Mutating a nanobody against a dinitrogenase iron-molybdenum cofactor biosynthesis protein

The target, from Selenomonas sp., has this sequence: MCMSYRIAAASSDGVQIDRHFGHAETFSIFEVEENGQGPALKARRAVSPPCQHGSHDAQAMQAVTAALADCRYVLAEAIGGGAAAALRARGITPLETEDTMPVAQAVQQVLVYERRQHLHRRQG

The starting nanobody is: EVQLVESGGGLVQAGGSLGLSCSASGLTGDIWDSGWYRQAPGKQREFVARIFVSFLKDYADTVKGRFTISRDNAKNTVYLQMNSLKPEDTAVYYCSSEDYNNNNYWGQGTLVTVSS

Backbone model:
């Protein structure tokens, strides 16, 4: 039995992280096995963006963060303070790239980070 | 051996900006994780910002949108750009780094004072 975790990446095309969390309509969901298998794309998950045209809906934010509750990490170009707090409250680590970048590159960096944190027994 | 030295602290007016640097010397391996923490008088040290390798970043809610962490791997230097400073940002700021051998390093700190 292998331990695994999931990474959600905000991406309109599955290739680039190209959206702010609040405006993302689709997340690519990757599963990574801690024994070295992965990352494997498991799904592209559609959500209703919690922020549209500068407005923000707390109920929509809770719905999106709940839809990603099986993920340990969420990657996006930017993640606003309220969204970051909602993700952290569910045990999800929000990570920003600040620029558009390849999903594969960002996911690989998380895989490296997680492997070292596993060896460290998860520093607080 | 390995030393992290913060610089750039000082006195600044509320609403102002300040840039901190953290230079590493004596490194024998690659640094993969760096961050900034701060400690105000009488309070526990708190997380401010973290950069994983070169581009995945995380910020404390209280600084998000105002502070930016960055890293120049060629110079082994981590930066913290602080904008829209508030009196509650007053603290000693410490940089921290972790290498691939699980060694953690801390600087001695640099004082930032934000006056109203």

Residues are numbered sequentially along each chain, with no antibody numbering scheme. All structures and binding effects here are computed rather than measured.

The site on the target includes a strand carrying Leu95, Glu96 and Thr97, a loop with Glu98 and Met101, and a helical stretch presenting Gln105, Gln109, Val112, Tyr113 and Arg116. The binder's CDR2 lies across strand and helix, while CDR1 and CDR3 meet the helix around Arg116. Each step is compared with the working design, the best one so far.

With Phe55Gly in place, the binder is predicted to outbind the starting design, and this variant becomes the working design. The CDR2 phenylalanine rests against target Met101 and Gln109, whereas glycine only grazes the target. Its neighbours adjust, with binder Ser54 settling against target Gln109 and binder Leu56 against target Thr97. Removing the ring probably lets the loop seat itself better.

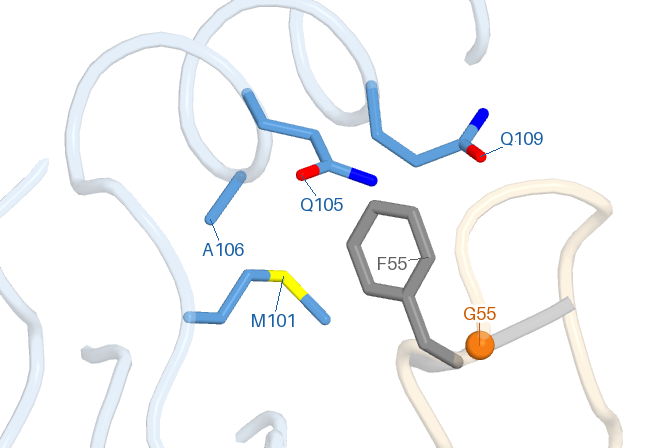
Phe55Gly beside target Met101, Gln105, Ala106 and Gln109, with the old side chain in gray, the new in orange and target residues in blue. Each close-up shows one of several predicted models, with close polar atoms joined by dashes; the text goes by what most predictions agree on, which may be fewer bonds.

In the Lys57Ile variant, the predicted interaction is strengthened, and the mutation is kept. This CDR2 position gives up a salt bridge to target Glu98 but still lies against it, and retains its backbone hydrogen bonding with target Glu96. Binder Gly55 now pairs backbone to backbone with target Glu98. Beta-branched isoleucine favors an extended chain, which may help that pairing enough to outweigh the lost charge.

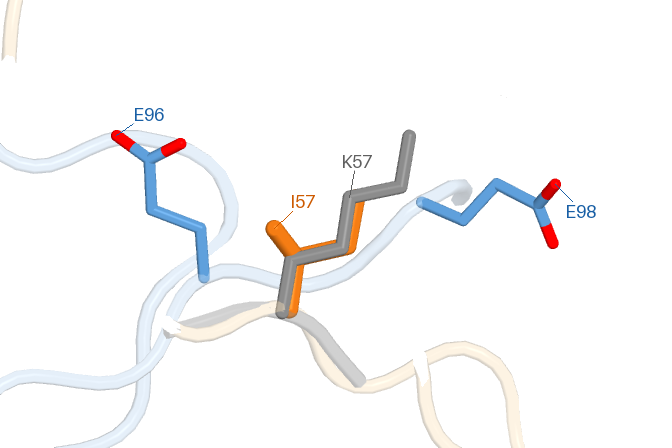
Lys57Ile with target Glu96 and Glu98.

For Trp32Phe, we'd expect stronger binding than the working design's, so it too is carried forward. Both CDR1 rings sit against target Val112, Tyr113 and Arg116. The smaller ring may fit more comfortably, but the unchanged contacts don't explain the gain.

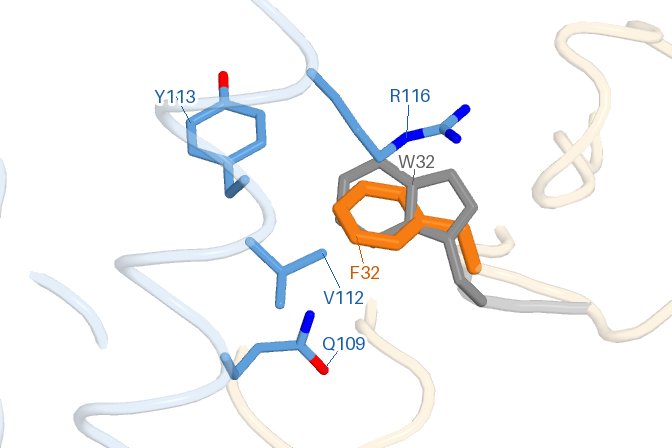
Trp32Phe with target Gln109, Val112, Tyr113 and Arg116.

With Asn101Ser, the binder appears in the model to match the working design, which stays as it is. Neither side chain at this CDR3 position makes lasting contact with the target, so the swap has little to act on.

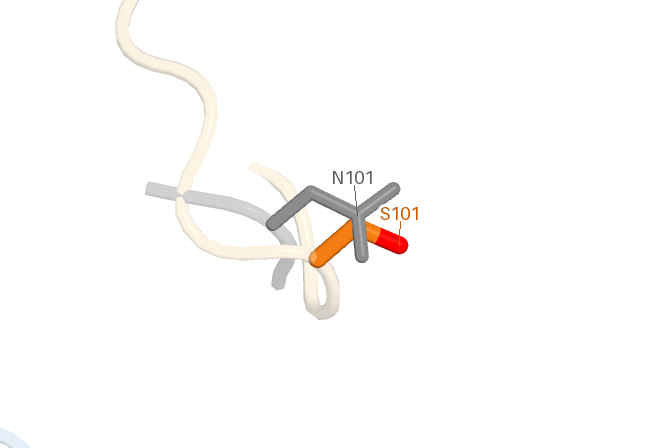
Asn101Ser, with no target residue near enough to draw.

In the Ser54Asn variant, the modelled interaction is weakened, and the mutation is dropped. Serine in CDR2 hydrogen-bonds to target Gln109 through both side chain and backbone. Asparagine loses those bonds, reaching instead to target Met101 and the backbone of Gln105, while binder Leu56 comes away from target Leu95. The new hydrogen bond may come at the price of shifting the loop.

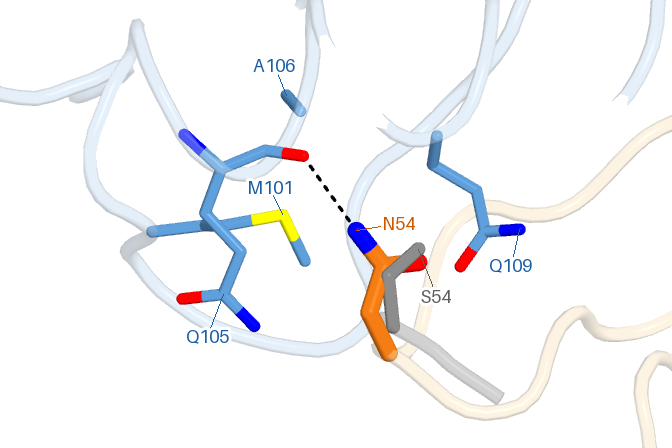
Ser54Asn with target Met101, Gln105, Ala106 and Gln109.

For Leu56Tyr, we'd expect far weaker binding, and leucine stays. It nestles between the target's strand and helix, among Leu95, Thr97, Met101, Ala106 and Gln109. The tyrosine variant cannot be placed on the target reliably, so its contacts are unknown. A long, rigid ring with a polar tip is plausibly too much for this largely nonpolar pocket.

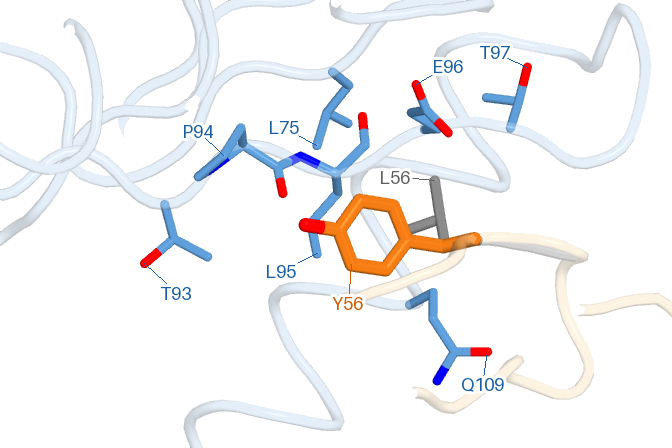
Leu56Tyr laid onto the earlier design's pose, with target Leu75, Thr93 through Thr97, and Gln109.

With Asp99Thr in CDR3, the binder is predicted to match the working design, and the change is not adopted. This position hydrogen-bonds to target Arg116 through its backbone, which threonine does equally well. Binder Glu98 loses a hydrogen bond to target His120 at no evident cost.

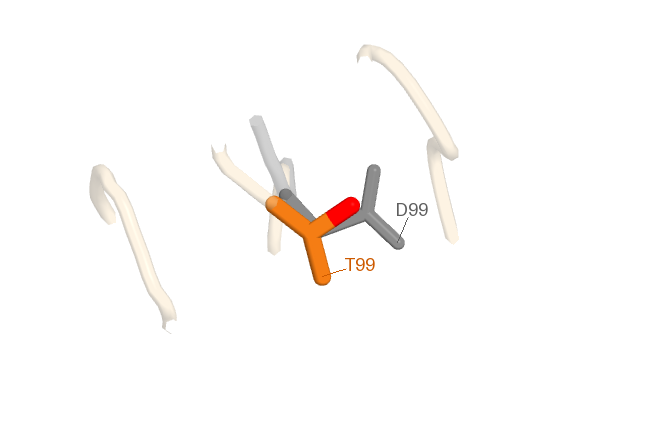
Asp99Thr, with no target residue within drawing range.

In the Ser54Thr variant, the predicted interaction is preserved, and serine remains for now. Threonine keeps a hydroxyl bonded to target Gln109 and adds contact with target Gln105. Like asparagine, it loses the backbone bond to Gln109, so that loss alone is unlikely to explain asparagine's result.

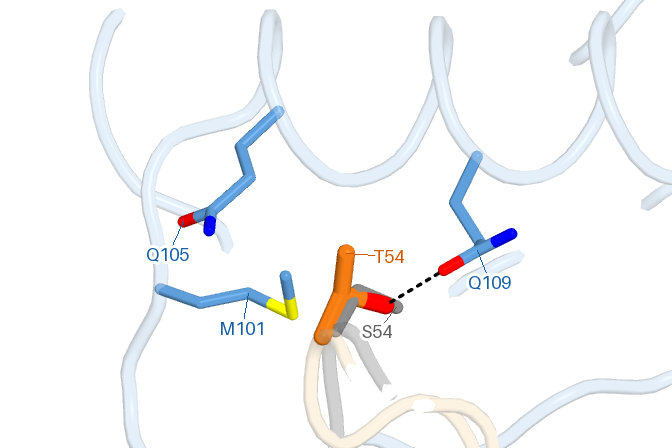
Ser54Thr with target Met101, Gln105 and Gln109.

For Ser34Thr, Val53His, Ser54Leu and Asp58Trp together, we'd expect stronger binding, and all four enter the working design. Position 34 stays clear of the target, and position 53 still only brushes target Gln109. Binder Leu54 lies along target Gln105 and Gln109, giving up serine's side-chain hydrogen bond but keeping the backbone one. Binder Trp58 trades aspartate's salt bridge with target Arg88 for broad contact with target Tyr73, Thr93, Leu95 and Tyr113. Meanwhile, binder Gly55 gains a backbone bond to target Gln109, and binder Leu56 touches less of its pocket. Covering an aromatic, nonpolar patch with tryptophan is an attractive explanation, but no single mutation can be credited.

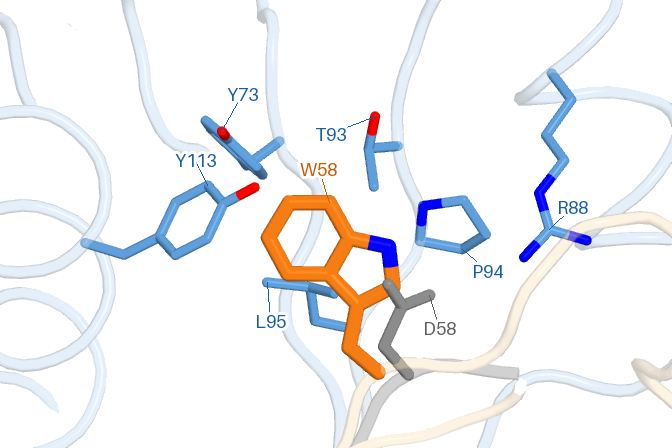
Asp58Trp with target Tyr73, Arg88, Thr93, Pro94, Leu95 and Tyr113.

With Asn102Leu, predicted binding is level with the working design, which is unchanged. The CDR3 asparagine hydrogen-bonds to target Arg116, while leucine simply leans on it. Arginine offers both a charged tip and a hydrocarbon stem, so either kind of partner may serve.

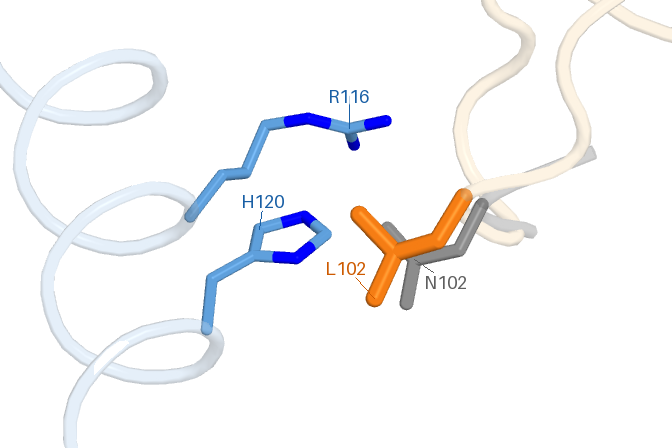
Asn102Leu with target Arg116 and His120.

In the Ile51Met variant, the modelled interaction is preserved, and isoleucine is retained. Both nonpolar CDR2 side chains rest against target Glu98. A new backbone hydrogen bond from binder Leu54 to target Gln105 brings no clear benefit.

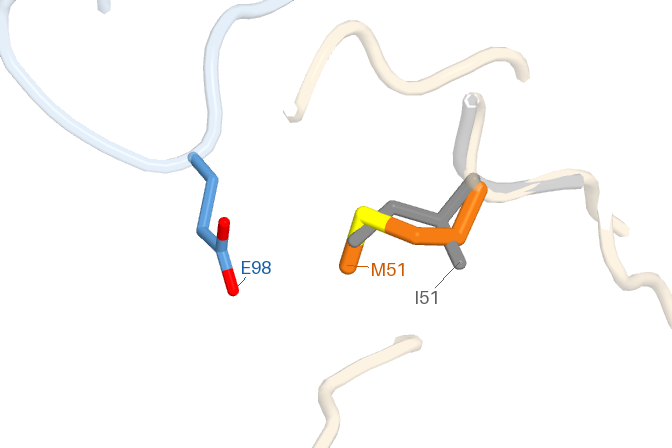
Ile51Met with target Glu98.

For Phe52Tyr, we'd expect far weaker binding, and the mutation is discarded. Either ring contacts target Gln109 and Tyr113, but the rest of CDR2 loosens: binder Gly55 loses its bond to target Gln109, binder Leu56 leaves target Leu95, and binder Trp58 leaves target Tyr73. Making room for just one hydroxyl seems to displace the loop.

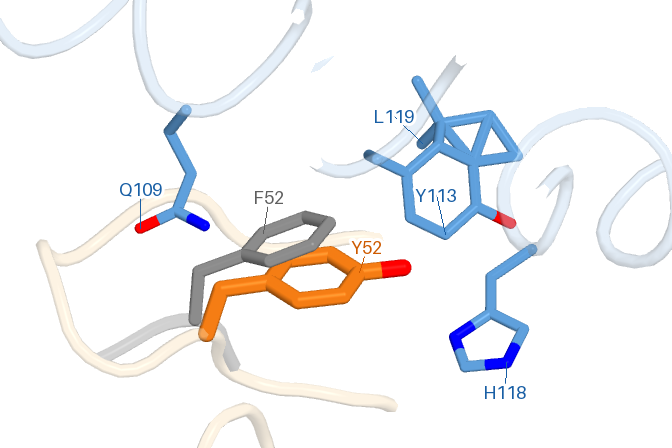
Phe52Tyr with target Gln109, Tyr113, His118 and Leu119.

With Gly55Arg, the binder is predicted to fall far short of the working design, so glycine stays. Arginine might look suited to the target's acidic Glu96, Glu98 and Asp99, yet it only skims them. Glycine's backbone bonds to target Glu98 and Gln109 disappear, and binder Ile51 and Arg71 both lose hold of target Glu98. Taken with the earlier phenylalanine, this suggests that bulk here obstructs a close backbone approach.

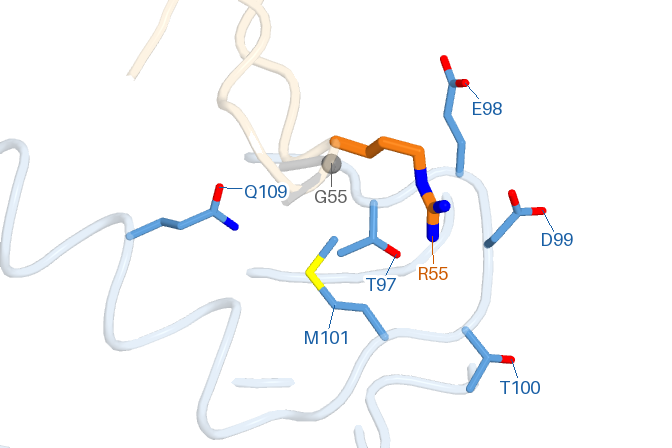
Gly55Arg with target Thr97 through Met101, and Gln109.

In the Phe32Gly variant, the predicted interaction is weakened, and phenylalanine is kept. Glycine has nothing to put against target Val112, Tyr113 and Arg116. Although phenylalanine does better here than tryptophan, smaller is not always better, and this patch apparently needs covering.

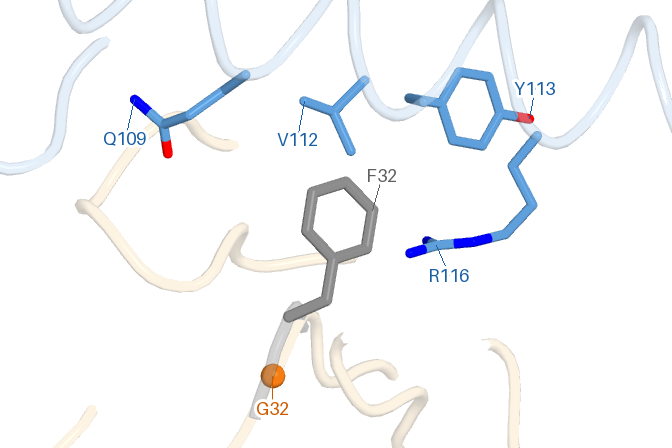
Phe32Gly with target Gln109, Val112, Tyr113 and Arg116.

For Glu98Ala in the binder's CDR3, we'd expect binding on par with the working design's, and glutamate stays. Its salt bridge to target Arg116 goes, while binder Tyr100 gains contact with target Val112. Either that compensates, or the bridge is worth little, as is common for charge pairs exposed to water.

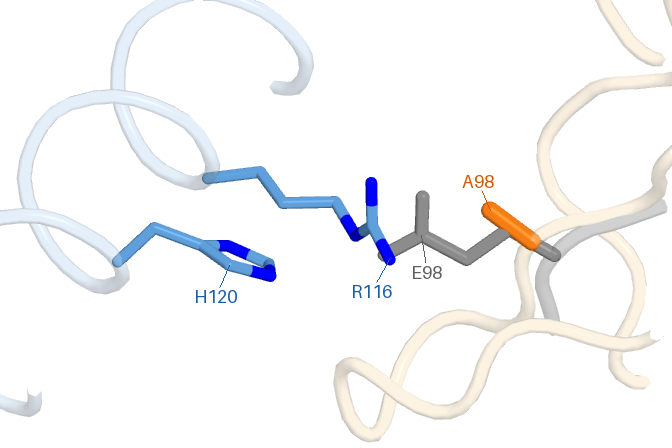
Binder Glu98Ala with target Arg116 and His120.

With Tyr59Arg, the binder is predicted to do far worse than the working design, and tyrosine is retained. This CDR2 position keeps its backbone bond to target Arg88 and even gains a salt bridge to target Glu96, though binder Ile51 slips off target Glu98. The contacts hardly explain so large a drop. Possibly the new positive charge sits badly near target Arg88, or competes with binder Lys64, which already pairs with target Glu96.

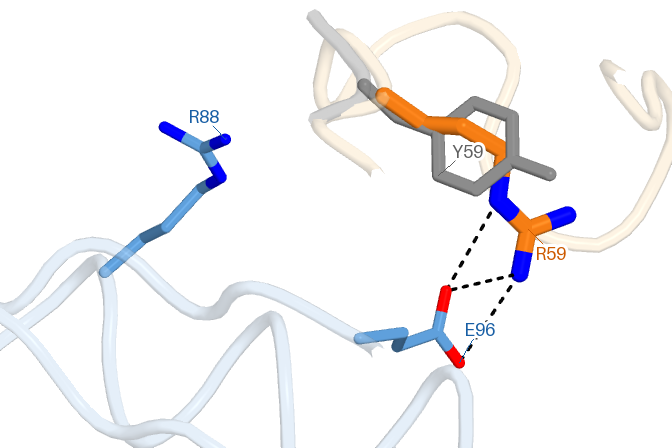
Tyr59Arg with target Arg88 and Glu96.

The best design overall carries Trp32Phe, Ser34Thr, Val53His, Ser54Leu, Phe55Gly, Lys57Ile and Asp58Trp. It is predicted to bind far better than the starting nanobody, with a confidently modelled interface.

Its sequence is: EVQLVESGGGLVQAGGSLGLSCSASGLTGDIFDTGWYRQAPGKQREFVARIFHLGLIWYADTVKGRFTISRDNAKNTVYLQMNSLKPEDTAVYYCSSEDYNNNNYWGQGTLVTVSS

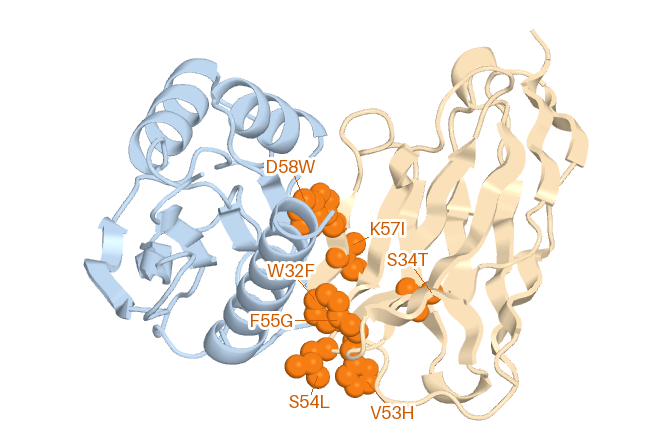
The final complex, with the target in pale blue, the binder in pale orange and side chains that differ from the start as orange spheres.

Against this target, the predictions favor an interface carried by a closely seated CDR2. Glycine at binder position 55 and isoleucine at 57 suit backbone pairing with target Glu98 and Glu96. Phenylalanine at 52 and leucine at 56 supply nonpolar contact around target Leu95, Gln109 and Tyr113, and phenylalanine at 32 in CDR1 covers target Val112, Tyr113 and Arg116. Leucine at 54 and tryptophan at 58 fit this picture, though they are supported only as part of a group. CDR3 bonds to target Arg116 largely through its backbone and tolerates the substitutions tried.

The predictions argue against tyrosine at binder positions 52 or 56, bulk at 55, asparagine at 54, arginine at 59 and removing the ring at 32. Overall, they favor snug shape and backbone hydrogen bonding over additional salt bridges.